The surface of human Cadherin-11 covered by this nanobody was a patchwork of strands, loops and a short helix, with exposed hydrophobic side chains lying among polar ones. Every effect on binding described here, like every structure, was computed by a model, and none was measured in an experiment.

Target sequence: PQSVYQMSVSEAAVPGEEVGRVKAKDPDIGENGLVTYNIVDGDGMESFEITTDYETQEGVIKLKKPVDFETKRAYSLKVEAANVHIDPKFISNGPFKDTVTVKISVEDADEPPMF

Starting nanobody: QVQLQESGGGLVAAGGSLRLSCAASGNVLGVPEMGWYRQAPGKERELVASIIINGKTNYADSVKGRFTISRDNAKNTVYLAMASLKPEDTAVYYCAALRILRRPGPGNRDIPSYYWGQGTQVTVSS

In silico complex, binder last:
């Protein structure tokens, strides 16, 4: 778990491709049961999406629309992790939320060769 | 759309045991959380036990050590083994399931959707 994540994605990546994973840093949030993840802010909200892996309790960031190194080289996402329960009374100290920042850099698919 | 089918309730003497089961069907490609709630006459519905798809469990303090929740993920079925039953356990027991729906739009918000069974009566006599 981290408060800021650094990730990269190739401009050659196709929609649906996994970019990276995040996990809530607050130990109380994981102990209160099911965790779900949402992108709630940032300049990448139209270009990326997040799904929740309920087996590992991780947020899985995926490419939603193609990206282009020449057009935009970096994105920032604010990801919210929250407990979800059938009955909110089960959460002993109320619903927990945690927020992490994800920075995503776009990599040039045609990088010059290294000699 | 999730349908829940409960079974296993009935009348049992104090100190006895029962096993409830609840199968989820319909649009059930992975239900991340299932659980059992109960409601006694004149009381609010309360959590008895819950279990998530990775096996983590939670229990109400009043049933710890006596009740065990388990699930079969392949069948989307949850079980409640109840032992050392007391008259205070008399209630209608409801199966519940949580399904996450993805709302389209920026950020792809996940929205919880809750499903409840019709309930099964458990009566514990002295």
């Amino acid at each position: 778990p981290q408060s800021v994540y650094q990730m990269s994605v190739s401009e050659a990546a196709v929609p649906g491709e996994e970019v990276g994973r995040v996990k809530a840093k607050d130990p109380d949030i994981g102990e209160n049961g099911l965790v779900t993840y949402n992108i709630v802010d940032g300049d990448g909200m139209e270009s990326f999406e997040i799904t929740t892996d309920y087996e590992t309790q991780e947020g899985v960031i995926k490419l939603k629309k193609p990206v282009d190194f020449e057009t935009k080289r970096a994105y920032s996402l604010k990801v919210e992790a929250a407990n979800v329960h059938i009955d909110p009374k089960f959460i002993s100290n109320g619903p927990f939320k945690d927020t992490v920042t994800v920075k995503i850099s776009v990599e040039d698919a045609d990088e010059p060769p290294m000699f | 759309q999730v349908q829940l089918q409960e079974s296993g309730g009935g009348l049992v003497a104090a100190g006895g045991s029962l096993r409830l089961s609840c199968a989820a069907s319909g649009n059930v490609l992975g239900v991340p959380e299932m659980g059992w709630y109960r409601q006694a006459p004149g009381k609010e519905r309360e959590l008895v036990a819950s279990i998530i798809i990775n096996g983590k469990t939670n229990y109400a303090d009043s049933v710890k050590g006596r009740f065990t929740i388990s699930r079969d993920n392949a069948k989307n079925t949850v079980y409640l083994a109840m032992a050392s039953l007391k008259p205070e356990d008399t209630a209608v027991y409801y199966c519940a399931a949580l399904r996450i729906l993805r709302r389209p739009g920026p950020g792809n918000r996940d929205i919880p959707s809750y499903y409840w069974g019709q309930g099964t009566q458990v009566t514990v006599s002295s």

Residues are numbered sequentially along each chain, without an antibody numbering scheme. Each step mutated the working design, the best one so far, and was judged against it.

The first step combined G35Y in CDR1, K56R in CDR2 and G107L in CDR3, and was predicted to diminish binding. K56 had hydrogen-bonded to the backbone of target G30, while G35 had grazed target I86, and G107 target I39 and M45. The model could not place the variant reliably, so its contacts were unknown. Large side chains may not have fitted where the glycines sat.

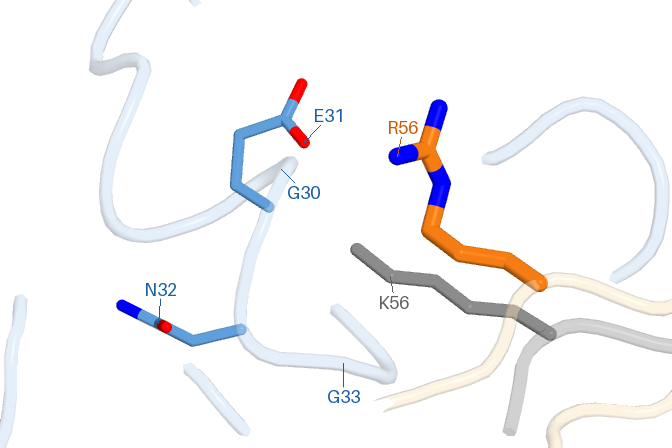
K56R is shown near target G30, E31, N32 and G33, with the old side chain gray, the new one orange and target residues blue. Throughout, dashed lines are the polar contacts of just the one model drawn; the description keeps to bonds found in a majority of the models.

With L98R and N108L, both in CDR3, the nanobody was far less likely to bind, by the model, and had no dependable pose. L98 had rested against target L34 and V84, and N108 had touched target E49 and hydrogen-bonded to target K64. A charge in that hydrophobic patch was plausibly costly, though leucine also removed the polar group at 108.

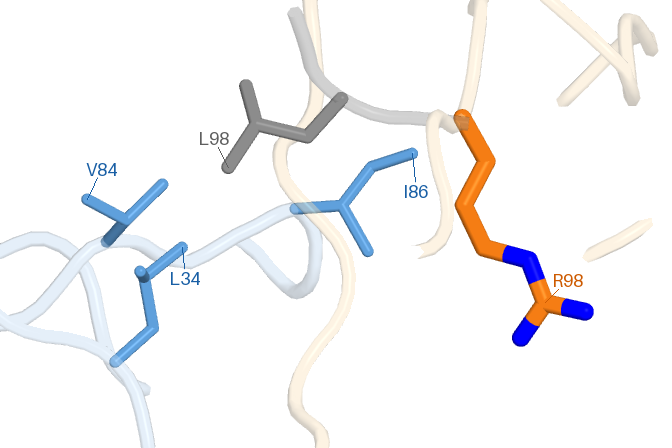
L98R is shown with target L34, V84 and I86.

Next came G35R, Y59D in CDR2 and G107E, which together were predicted to diminish binding. The pose was again uncertain. Y59 had made no lasting contact, and the two lightly touching glycines had once more been enlarged, this time with charged groups. Crowding was a possible cause, but no mutation could be singled out.

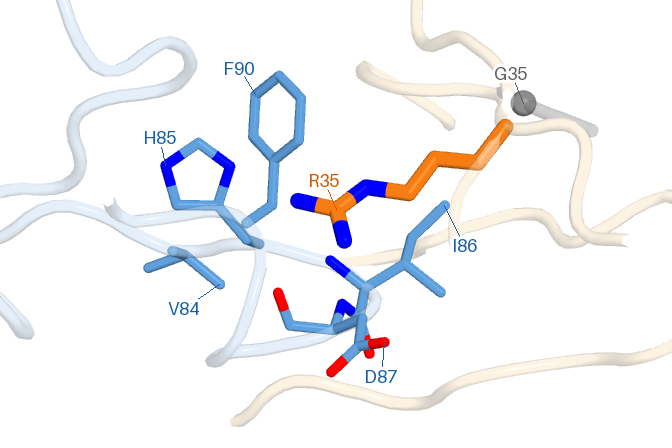
G35R, laid onto the earlier design's pose, is shown beside target V84, H85, I86, D87 and F90.

N58H in CDR2 with Y114F in CDR3 left predicted binding about the same. H58 brushed target N32, where asparagine had made no steady contact. F114 kept tyrosine's contact with target I86 but lost its hydrogen bond to the backbone of target H85, suggesting that this bond was dispensable. The starting sequence remained the working design.

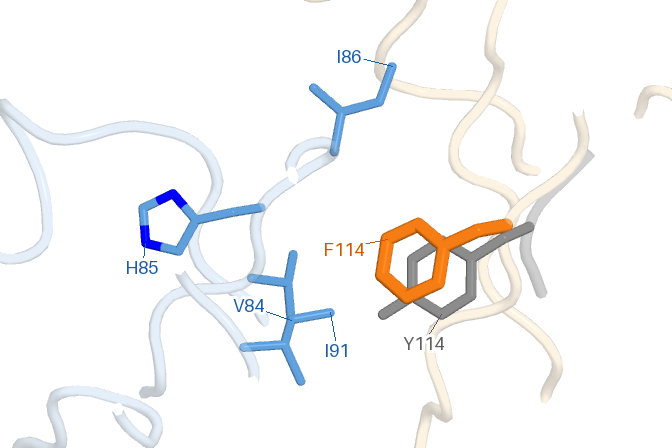
Y114F is shown with target V84, H85, I86 and I91.

The model also saw little difference after L98I, N108Q and Y114I. I98 held on to target L34 and V84 and added I86, so a similar aliphatic side chain seemed acceptable there. Q108 stayed against target E49 without the bond to K64, and I114 only skimmed target H85. Gains and losses may have cancelled, and none of the mutations was kept.

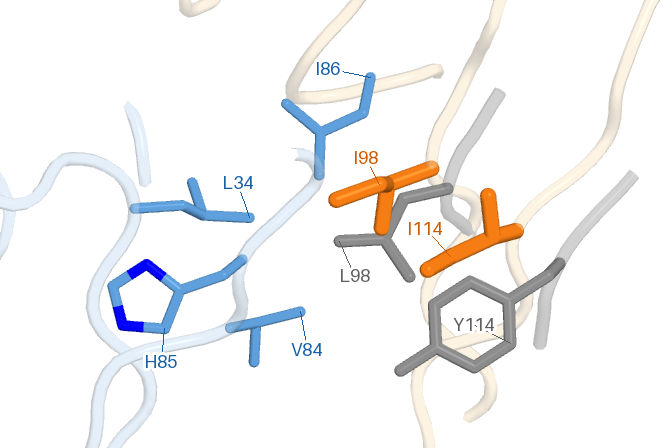
L98I and Y114I are shown with target L34, V84, H85 and I86.

D110P, alone in CDR3, was predicted to boost binding. The aspartate had hydrogen-bonded to target T36 and, through its backbone, to target N38. Proline gave up both bonds and lay against N38 instead. Nearby, binder R102 switched its hydrogen bond from the backbone of target I50 to that of target Y37, while binder E33 and Y37 gained bonds to the backbone of target I86. Proline restricts the backbone and carries no charge, so it may have steadied the long loop against the strand. This became the working design.

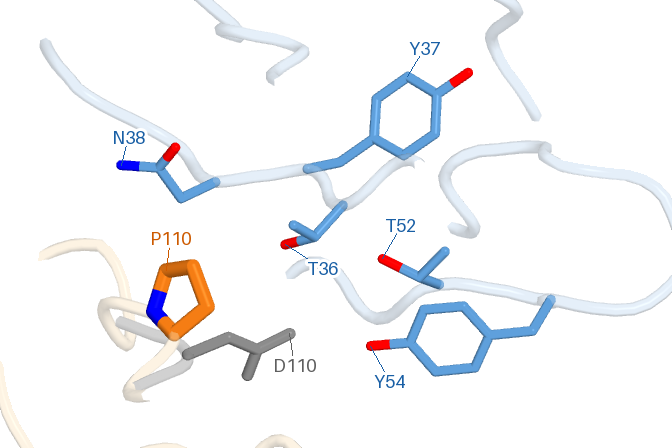
D110P is shown with target T36, Y37, N38, T52 and Y54.

Adding N58W and the CDR3 mutation R103D made the nanobody more likely to bind, by the model. Tryptophan reached F90 on the target's helix, giving a previously idle position an aromatic partner. Residue 103 had no steady contact before or after, although binder G107 gained a backbone hydrogen bond to target I39. The new aromatic packing was the most direct explanation, but the charge reversal could also have mattered. Both mutations were carried forward.

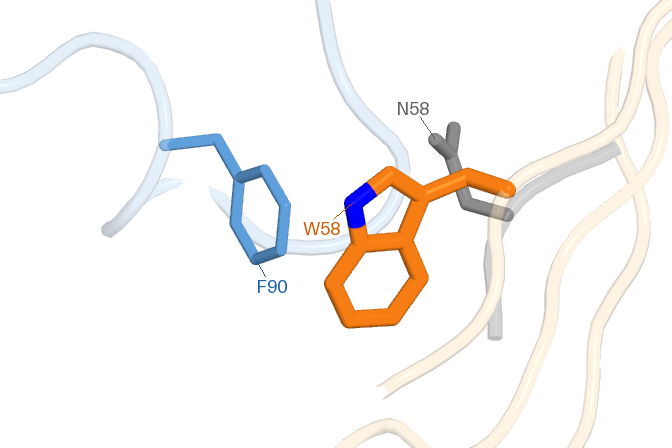
N58W is shown with target F90.

Three CDR3 mutations, A97I, G105D and N108L, were then predicted to diminish binding. Residue 97 touched target I86 only faintly in either form, and D105 lost glycine's slight contact with target K64. N108 had met target E49 and hydrogen-bonded to the backbone of target I50, whereas leucine merely grazed target N38. Binder R102, G107 and P110 also lost contacts, and R109 gained a salt bridge to target E80 but came close to the like-charged K97. The loop appeared to have settled less favorably.

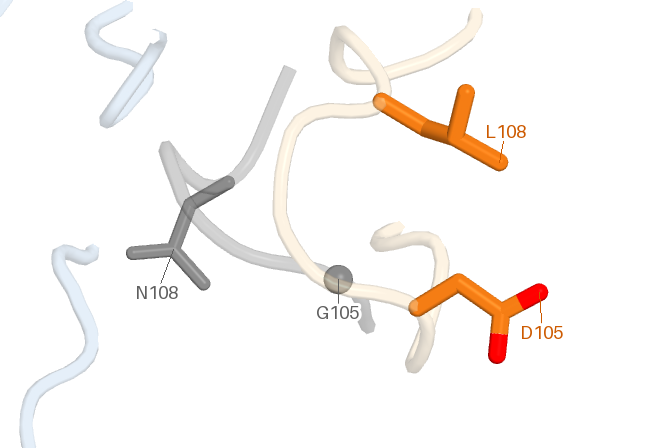
N108L and G105D are shown with the old binder laid onto the new pose and no target residue close enough to draw.

Predicted binding hardly moved with K56H and Y114W. Histidine preserved lysine's hydrogen bond, by now made to the backbone of target E31. Tryptophan covered target I86 and P88 as tyrosine had, and added bonds to the backbone of H85 and I86, while binder R102 lost its bond to target T36. The extra bonds brought no net gain, and the working design stood.

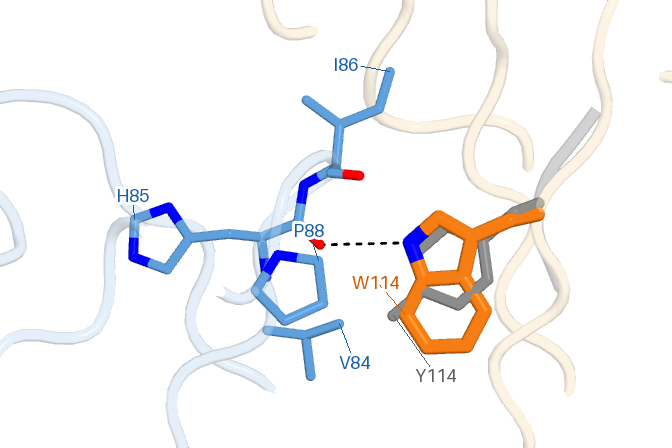
Y114W is shown with target V84, H85, I86 and P88.

L98F, R102S and P110A were predicted to diminish binding sharply. F98 actually touched more of the target, adding L34 and V84 to H85 and I86. However, S102 lost arginine's hydrogen bonds to target T36 and the Y37 backbone, and A110 scarcely reached target T36 and N38, where proline had nestled. Loosening the hold on this strand was a likely cause, though the larger ring at 98 could have contributed.

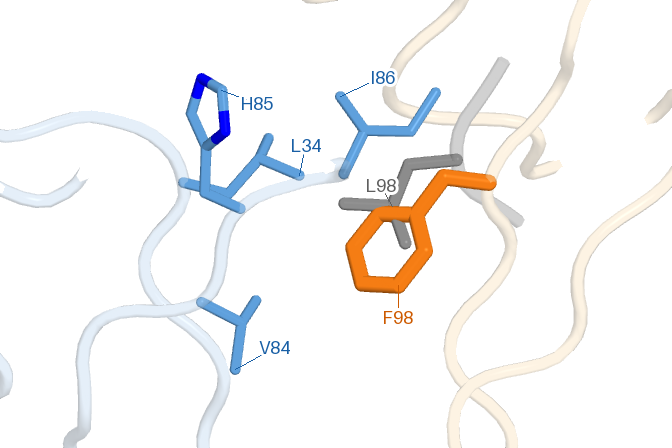
L98F is shown with target L34, V84, H85 and I86.

The single CDR3 mutation I100M made no appreciable difference in the model. Methionine retained isoleucine's contacts with target Y54 and V84 and extended to T36, while binder L98 and N108 lost contacts. Either hydrophobic side chain seemed to serve, and isoleucine stayed.

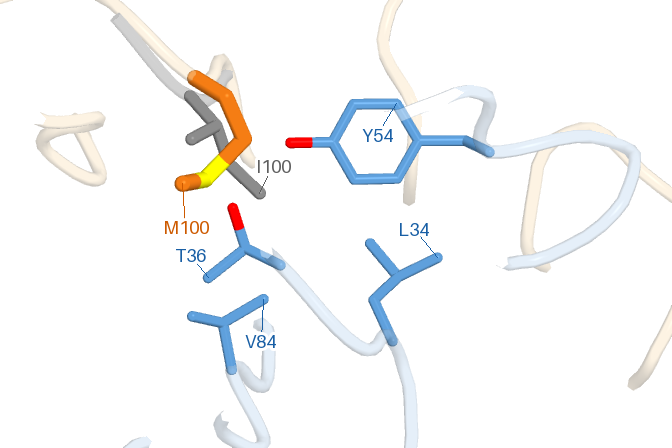
I100M is shown with target L34, T36, Y54 and V84.

Y114F, now tried alone, left the nanobody about as likely to bind, by the model. Phenylalanine lay against target I86 and P88 just as tyrosine did, indicating that the hydroxyl added little. It was not adopted.

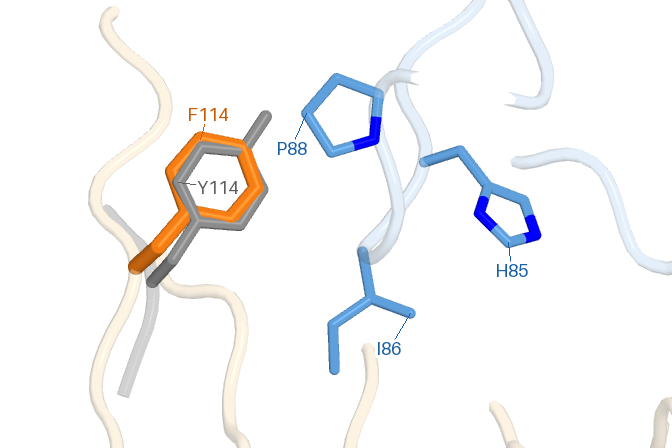
Y114F is shown with target H85, I86 and P88.

A variant carrying E33T in CDR1, I53E in CDR2 and G107Y was less likely to bind, by the model. T33 still met target I86 but lost glutamate's bond to its backbone and the contact with target L34. I53 had leaned on target Y54 and E55, whereas E53 hardly reached Y54, perhaps repelled by the acidic E55. Y107 found target V40 and M45 but gave up the backbone bond to I39. New CDR2 contacts with target N32 evidently did not compensate.

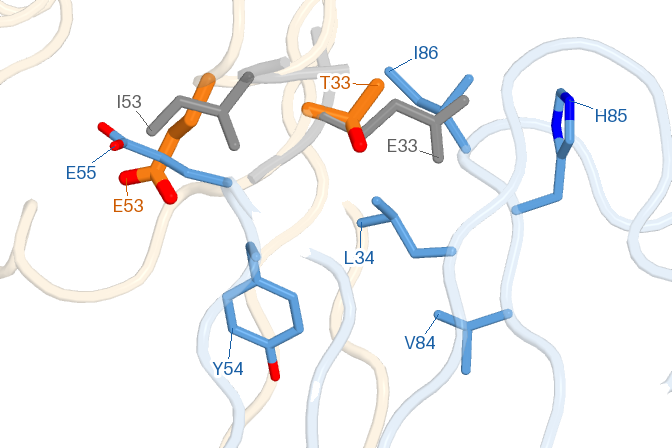
E33T and I53E are shown with target L34, Y54, E55, V84, H85 and I86.

Together, G30N in CDR1, N54Q in CDR2 and P106I in CDR3 were predicted to boost binding. The longer Q54 kept asparagine's contact and hydrogen bond with target E55 and also reached target Q57. N30 lightly touched target Y54, and binder I52 gained contact with target N32. Meanwhile, I106 lost proline's contacts with target M45 and E46, and binder G107 and N108 lost their hydrogen bonds. A closer CDR2 fit may have outweighed these losses, although the contacts did not fully explain the gain. All three entered the working design.

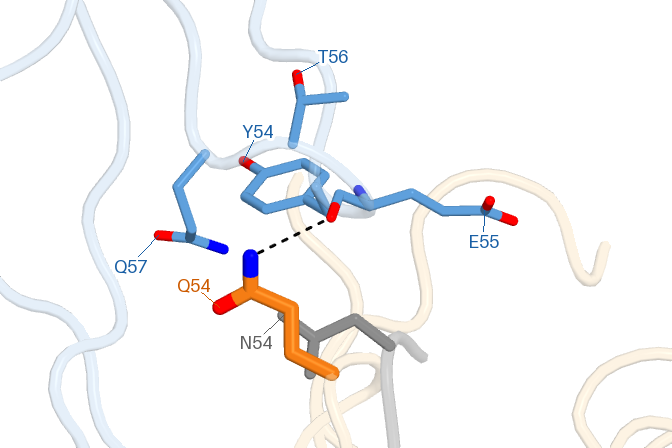
N54Q is shown with target Y54, E55, T56 and Q57.

P110G with Y114E was predicted to diminish binding greatly, and the model found no convincing pose. P110 had sat against target T36 and N38, and Y114 against target I86 and P88. Glycine probably loosened the loop while glutamate brought charge to a hydrophobic spot, but their effects could not be separated. Neither was kept.

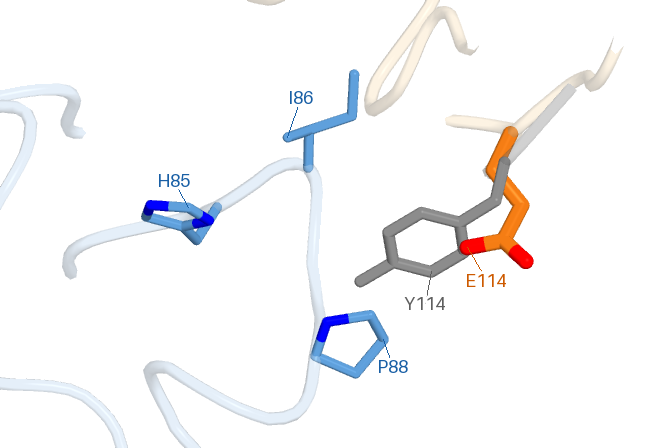
Y114E, laid onto the earlier design's pose, is shown beside target H85, I86 and P88.

The best design overall carried G30N, N54Q, N58W, R103D, P106I and D110P. By the model it was far more likely to bind than the starting nanobody, with moderate confidence in its interface.

Final nanobody: QVQLQESGGGLVAAGGSLRLSCAASGNVLNVPEMGWYRQAPGKERELVASIIIQGKTWYADSVKGRFTISRDNAKNTVYLAMASLKPEDTAVYYCAALRILRDPGIGNRPIPSYYWGQGTQVTVSS

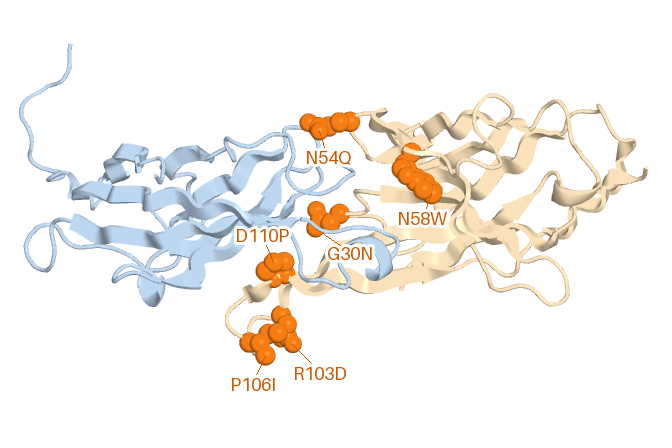
The final complex is shown with the target pale blue, the binder pale orange and side chains that differ from the start as orange spheres.

For this target, the predictions favored hydrophobic cover over L34, Y54, V84, I86, P88 and F90. On the binder, that meant aliphatic side chains at 53, 98 and 100, L47 and W58 against the target's F90, and an uncharged, hydrophobic or aromatic residue at 114. Along the target's T36 to N38 strand, they favored proline at 110, the only gain traced to a single mutation, beside a hydrogen-bonding R102. Binder E33 and Q54 supplied polar links to the backbone of target I86 and E55.

The changes to avoid were all seen in combinations, so each remained a suspicion: enlarging binder G35 or G107, placing charge at 53, 98 or 114, putting leucine at 108, and shrinking R102 or P110. Additional contacts alone did not guarantee better predicted binding.